Interviewer: How does a binder grip a surface where small polar serines sit among aromatic rings and acidic side chains? That is the problem on the archaeal UPF0235 protein ENN11_01665, here facing a 72-residue minibinder.

The target: MYSKAISETGDGVLIDVMVVPNSKETAMEWDPWRSRVRVKVRARPAKGKANEEVVEVFSSVGPSRIIRGHRSREKTVLIEASPDEVTSFLASYLQKS

The starting binder: SKHALRRAFQRALVRLNKALKAGASARVVKRLFRQARAAKKRQKRNGVAPTPLAKQLFKRLRRGVRRTVRNQ

A model of the two together, with the target as the first chain:
Amino acid sequence: MYSKAISETGDGVLIDVMVVPNSKETAMEWDPWRSRVRVKVRARPAKGKANEEVVEVFSSVGPSRIIRGHRSREKTVLIEASPDEVTSFLASYLQKS
Amino acid sequence: SKHALRRAFQRALVRLNKALKAGASARVVKRLFRQARAAKKRQKRNGVAPTPLAKQLFKRLRRGVRRTVRNQ
């Protein structure tokens, strides 16, 4: 259950993610071991390109920005949207395996 | 706005995906697919590209629609 990666704030929803750069295609998976949403991006890890792709992944839900972990694979993203909208978004894309 | 257009497309994809998972009729699935196509077209008319995940999901769901219509 990916609810463990989601927190509500006054400004929206926080999502804890693990970024995997250099992926063949953009994808999301649940990481039960770390309790994070694994976000696979195509960008190399260099110079904020992976960060830009991560933010773009969540742009279908609402305005988004990384608030923690800019230089780490473990990041927290703030999404300006309701928890229900974020949950519906994640359910559309998370692979169960 | 850009976020609103992307959000409308994502919402249409969610509705279509739920209908396919629930085994909805070909009629319902075709109607929801047309709604998703309309939302995609509205993005394009306004110069807004779908996100990579939304584009991938749309392609996957289109295949599911085709199968549902074929097997009715």

Designer: The binder presents its first and third helices and a loop. Every structure and outcome here is computed, with no measurement to confirm it.

Interviewer: Each round makes a substitution in the running best. Rate L57N, in helix 3: helps, hurts or neutral?

Designer: It hurts predicted binding badly. The binder's leucine rests against target Y93. Asparagine still reaches that ring, but a short polar amide is probably a poor replacement for a hydrocarbon surface.

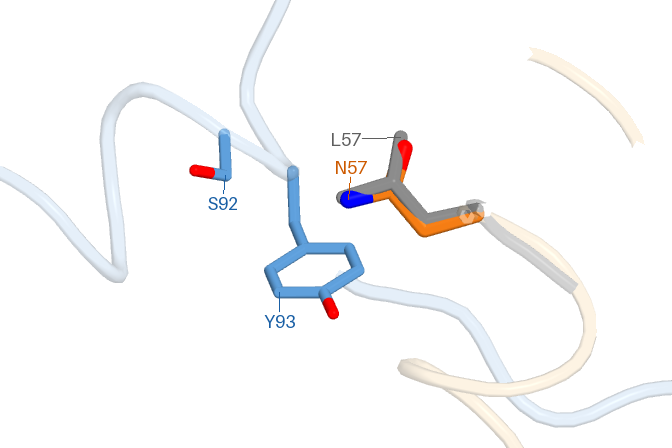
L57N beside target S92 and Y93, with the old side chain gray, the new one orange and target residues blue. In every panel, a dashed line is a polar contact in that particular model; the text follows the consensus of the predictions, so the two can differ.

Interviewer: Does L53V, in the same helix, improve binding?

Designer: No, a large predicted regression. The binder's L53 nestles against target T26, A27, M28 and Y93. With valine, the model finds no reliable binding arrangement. Valine is hydrophobic too, but perhaps too short to span those residues.

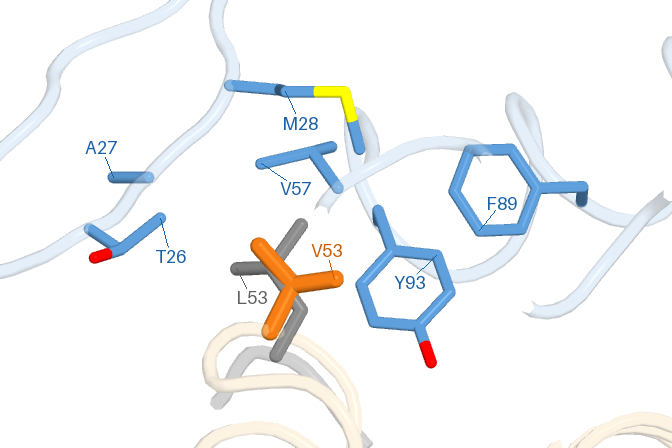
L53V with target T26, A27, M28, V57, F89 and Y93.

Interviewer: Is L13E, in helix 1, favourable or unfavourable?

Designer: Neither; it looks neutral in the prediction. Leucine only grazes target Y93, whereas glutamate hydrogen-bonds to it. Binder N17 and K21 gain bonds too, but H3, R6 and Q10 lose contacts with target S59 or S92. The changes may cancel, and leucine stays.

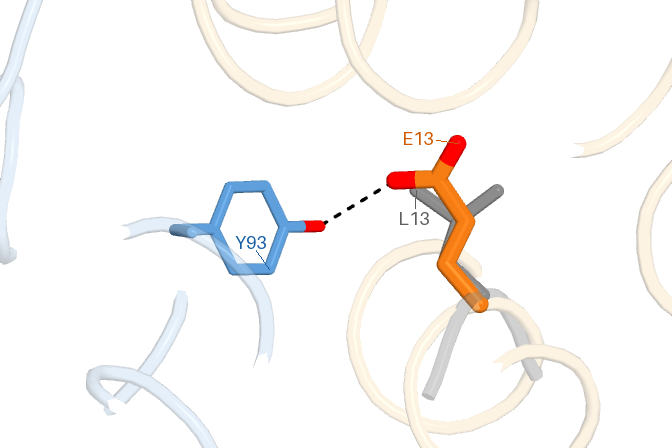
L13E beside target Y93.

Interviewer: Is L53I an upgrade?

Designer: No, a predicted downgrade. Isoleucine touches the same target residues as leucine, but hydrogen bonds from binder R6 to target S59 and binder Q10 to target S92 disappear. Branching closer to the backbone may alter how the binder sits.

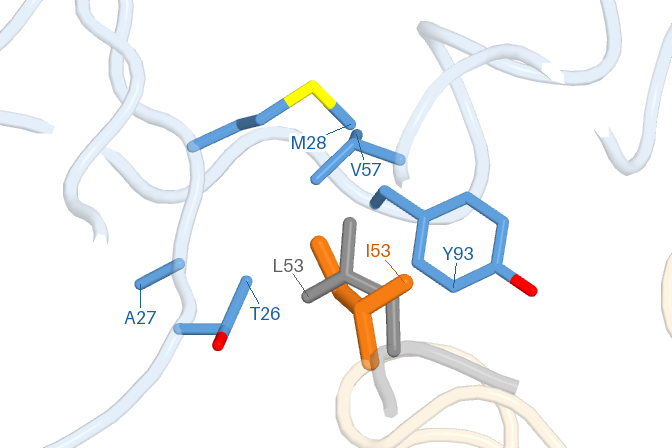
L53I with target T26, A27, M28, V57 and Y93.

Interviewer: How would you rate Q10D, in helix 1?

Designer: It hurts, by prediction. Glutamine lies against target S60, F89 and Y93 and hydrogen-bonds to S92 and Y93. Aspartate keeps S60 and Y93 but loses the others. Partly burying a negative charge may be costly, since it must shed water.

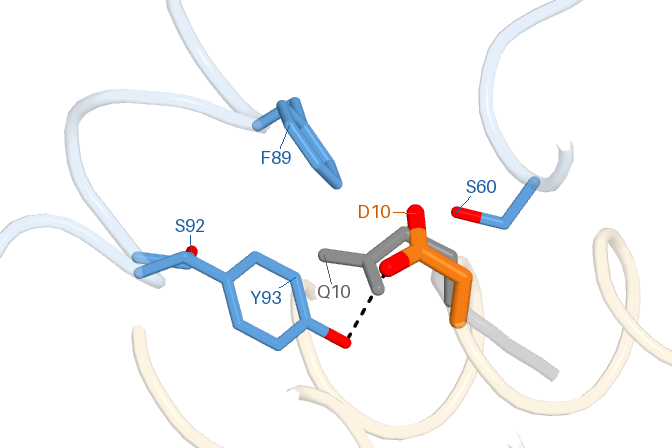
Q10D with target S60, F89, S92 and Y93.

Interviewer: Does L57I represent an improvement?

Designer: No, a large computed regression. Leucine's contact with target Y93 gives way to a complex the model cannot place with confidence. The two side chains are isomers, so shape appears to matter as well as hydrophobicity.

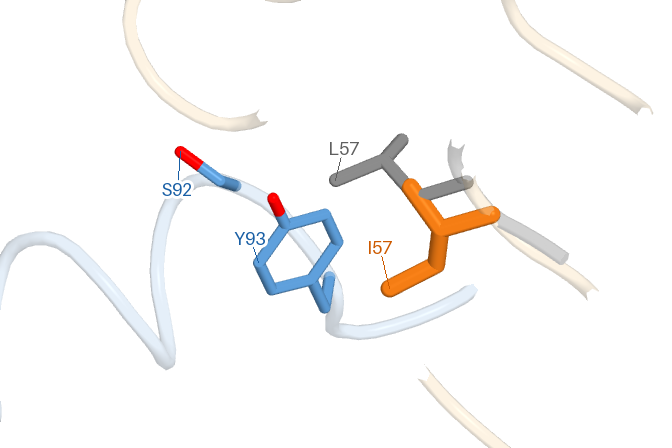
L57I beside target S92 and Y93.

Interviewer: Is H3R, near the binder's N-terminus, favourable or unfavourable?

Designer: Unfavourable, as modelled. Histidine bonds to the backbone of target S59 and lies against S59, G62 and P63. Arginine keeps only P63, and binder R6 and Q10 lose hydrogen bonds. A compact ring may suit this spot better than a long, flexible chain.

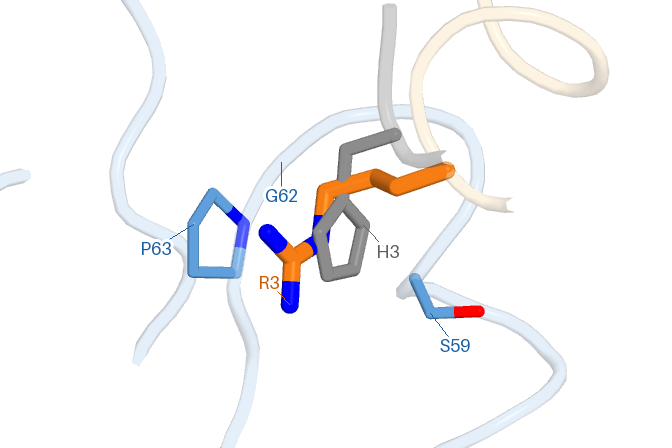
H3R with target S59, G62 and P63.

Interviewer: Is T51N, in the binder's loop, an upgrade?

Designer: No, a predicted downgrade. Asparagine keeps threonine's hydrogen bond to target S60 and adds bonds to the backbone of target E56 and V57, while binder K18 reaches target S88. But binder H3 loses its hold on target S59 and P63, which may outweigh those gains.

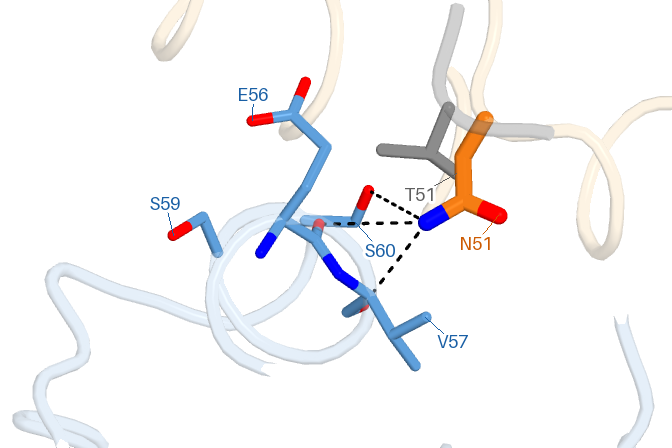
T51N with target E56, V57, S59 and S60.

Interviewer: Rate L57H.

Designer: It hurts predicted binding severely. Leucine sits against target Y93, but the histidine variant has no dependable docking position. Although rings can stack, this flat, polar one seems unable to stand in for leucine.

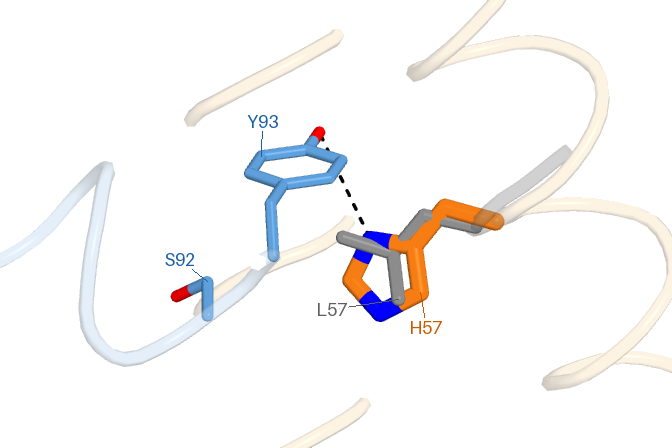
L57H beside target S92 and Y93.

Interviewer: Does L53N improve binding?

Designer: No, a large predicted regression, and the binder's placement becomes uncertain. Asparagine branches like leucine, but its polar tip is presumably ill suited to the nonpolar surfaces of target A27, M28 and Y93.

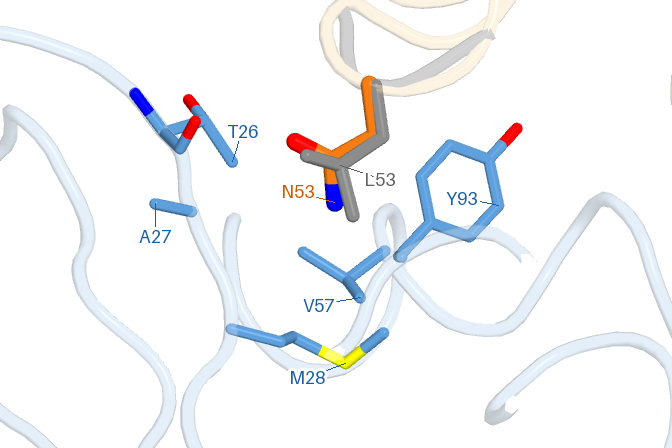
L53N laid onto the earlier design's pose, with target T26, A27, M28, V57 and Y93.

Interviewer: Is Q10N favourable or unfavourable?

Designer: Favourable in the prediction, and it becomes the running best. The shorter amide keeps its contact with target S60 and its bond to Y93, letting go of F89 and S92. Binder N17 now bonds to target S92 instead. Since similarly sized aspartate fared worse, I infer that this position prefers something short and uncharged.

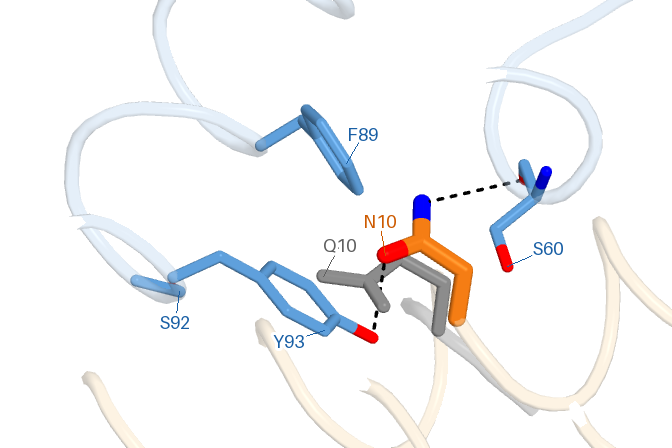
Q10N with target S60, F89, S92 and Y93.

Interviewer: On that background, is A54Q, in helix 3, an upgrade?

Designer: No, a steep predicted downgrade. Alanine and glutamine alike only brush target S60 and Y93. Binder R6 gains contact with target S60, while binder T51 loses its bond there. Crowding is possible, but the contacts don't explain so large a drop.

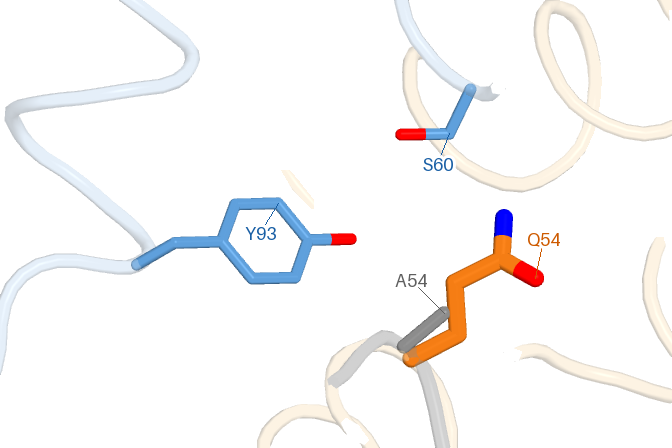
A54Q with target S60 and Y93.

Interviewer: Rate N10S.

Designer: It helps predicted binding and becomes the running best. Serine keeps the hydrogen bond to target Y93 and gives up touching S60. Binder H3, R6 and T51 lose contacts, but R7 settles against target S60 and V61 and bonds to the S59 backbone. The smaller side chain may make room for that arginine.

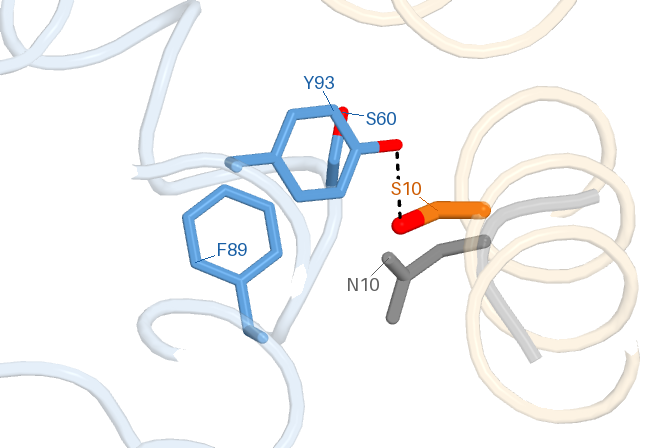
N10S with target S60, F89 and Y93.

Interviewer: With serine in place, does A54N improve binding?

Designer: No, a predicted regression. Asparagine presses on target Y93 and hydrogen-bonds to it, where alanine hardly reaches. Yet binder P52, Q56 and L57 lose their contacts with target T26, Q95 and S92, respectively. The added bulk may push helix 3 away, which would also fit glutamine's result.

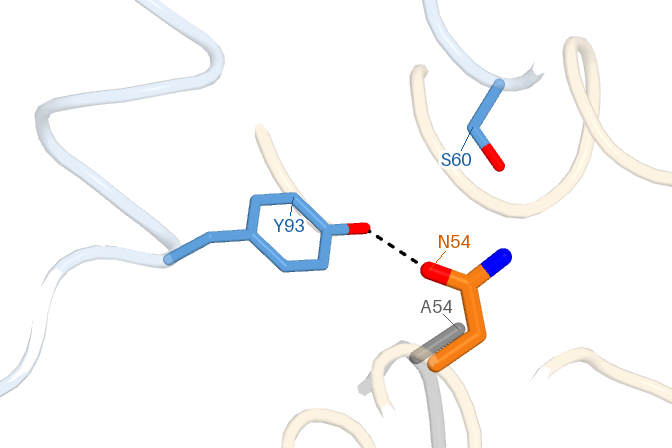
A54N with target S60 and Y93.

Interviewer: Is R60S, further along helix 3, favourable or unfavourable?

Designer: Unfavourable, as computed. The binder's arginine hydrogen-bonds to the backbone of target S92, while serine makes no lasting contact, probably for lack of reach. Binder Q56 also loses its bond to target Q95.

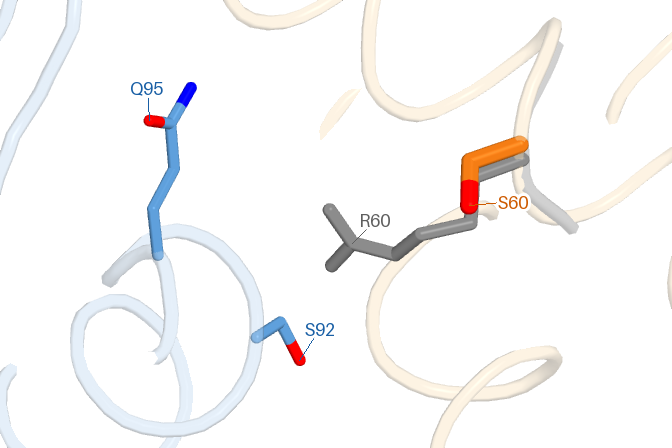
R60S with target S92 and Q95.

Interviewer: Is R6A, in helix 1, an upgrade?

Designer: No, more of a sidegrade in the prediction, so arginine stays. Its salt bridge to target E56 goes, and alanine merely skims target S60. Binder H3 picks up a hydrogen bond to target E56, which may compensate.

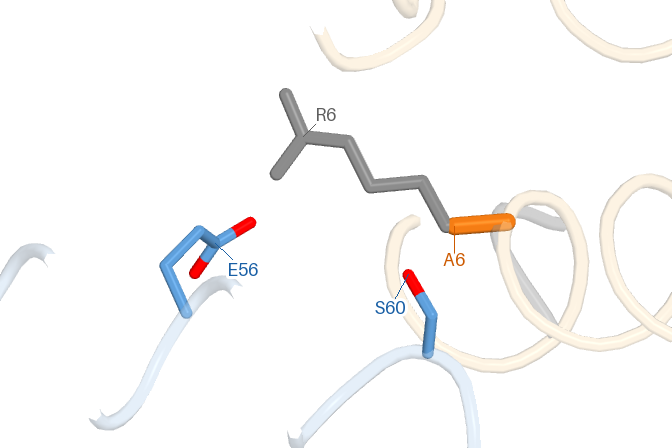
R6A with target E56 and S60.

Interviewer: Rate L57K.

Designer: It hurts predicted binding greatly. In the running best, leucine covers target S92 and Y93; with lysine, no trustworthy complex emerges. Its charged tip may be hard to accommodate where leucine's nonpolar fork sits.

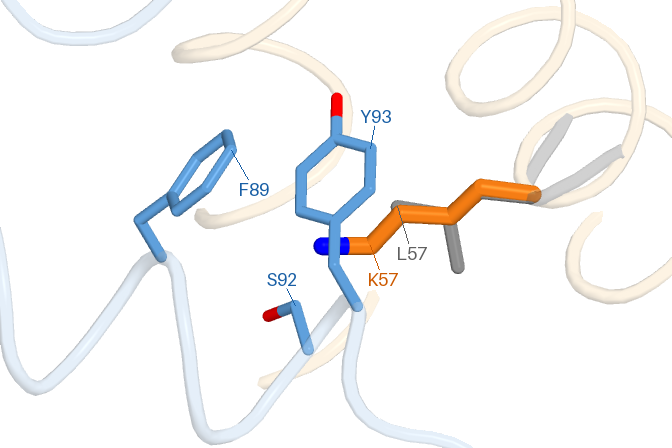
L57K laid onto the earlier design's pose, with target F89, S92 and Y93.

Interviewer: Does R7Y, in helix 1, represent an improvement?

Designer: No, a large predicted regression. Arginine runs along target S60, V61, G62 and P63 and bonds to the S59 backbone. Tyrosine keeps only V61 and bonds to target E85, while binder R11 loses its salt bridge to E85. The rigid ring probably cannot follow arginine's path.

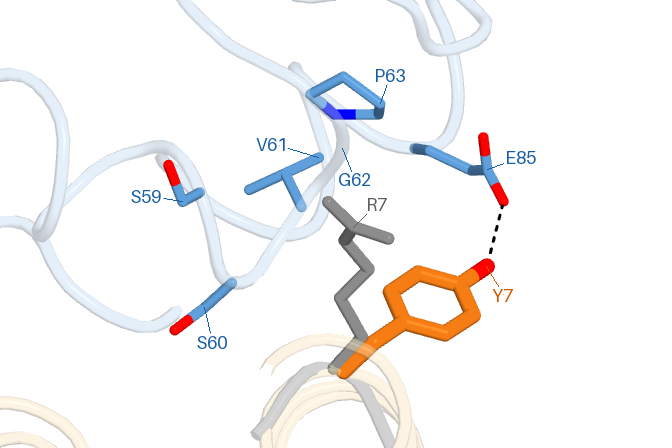
R7Y with target S59, S60, V61, G62, P63 and E85.

Interviewer: Which design comes out best overall?

Designer: The starting binder with Q10S, reached through Q10N and then N10S. Its predicted binding is far better than the start's, and its interface is modelled with confidence.

The final sequence: SKHALRRAFSRALVRLNKALKAGASARVVKRLFRQARAAKKRQKRNGVAPTPLAKQLFKRLRRGVRRTVRNQ

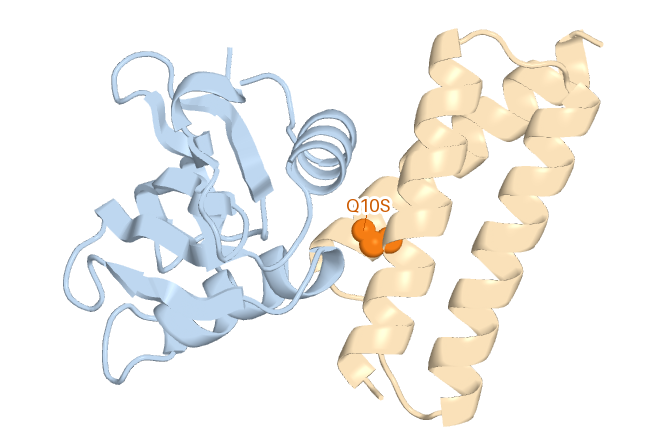
The whole final complex, with the target pale blue, the binder pale orange and the side chain that differs from the start as orange spheres.

Interviewer: What does this target want from a binder?

Designer: The predictions favour leucine at binder positions 53 and 57, the first against target T26, A27, M28, V57 and Y93, the second against target S92 and Y93. Between them, binder position 54 does best as a small alanine. At binder position 10, they favour a small, uncharged side chain that hydrogen-bonds to target Y93, with serine the best tried.

They also favour long arginines: binder R7 along target S59 to P63, and binder R60 reaching the target S92 backbone. Binder R11 pairs with target E85, though it is never substituted, while binder positions 6 and 13 tolerate the changes tried. On the earlier background, binder H3 and T51 beat their replacements.

The changes they disfavour are polar or beta-branched replacements for either key leucine, bulk at binder position 54, aspartate at 10 and tyrosine at 7. An extra hydrogen bond is no guarantee of better predicted binding when contacts elsewhere are lost.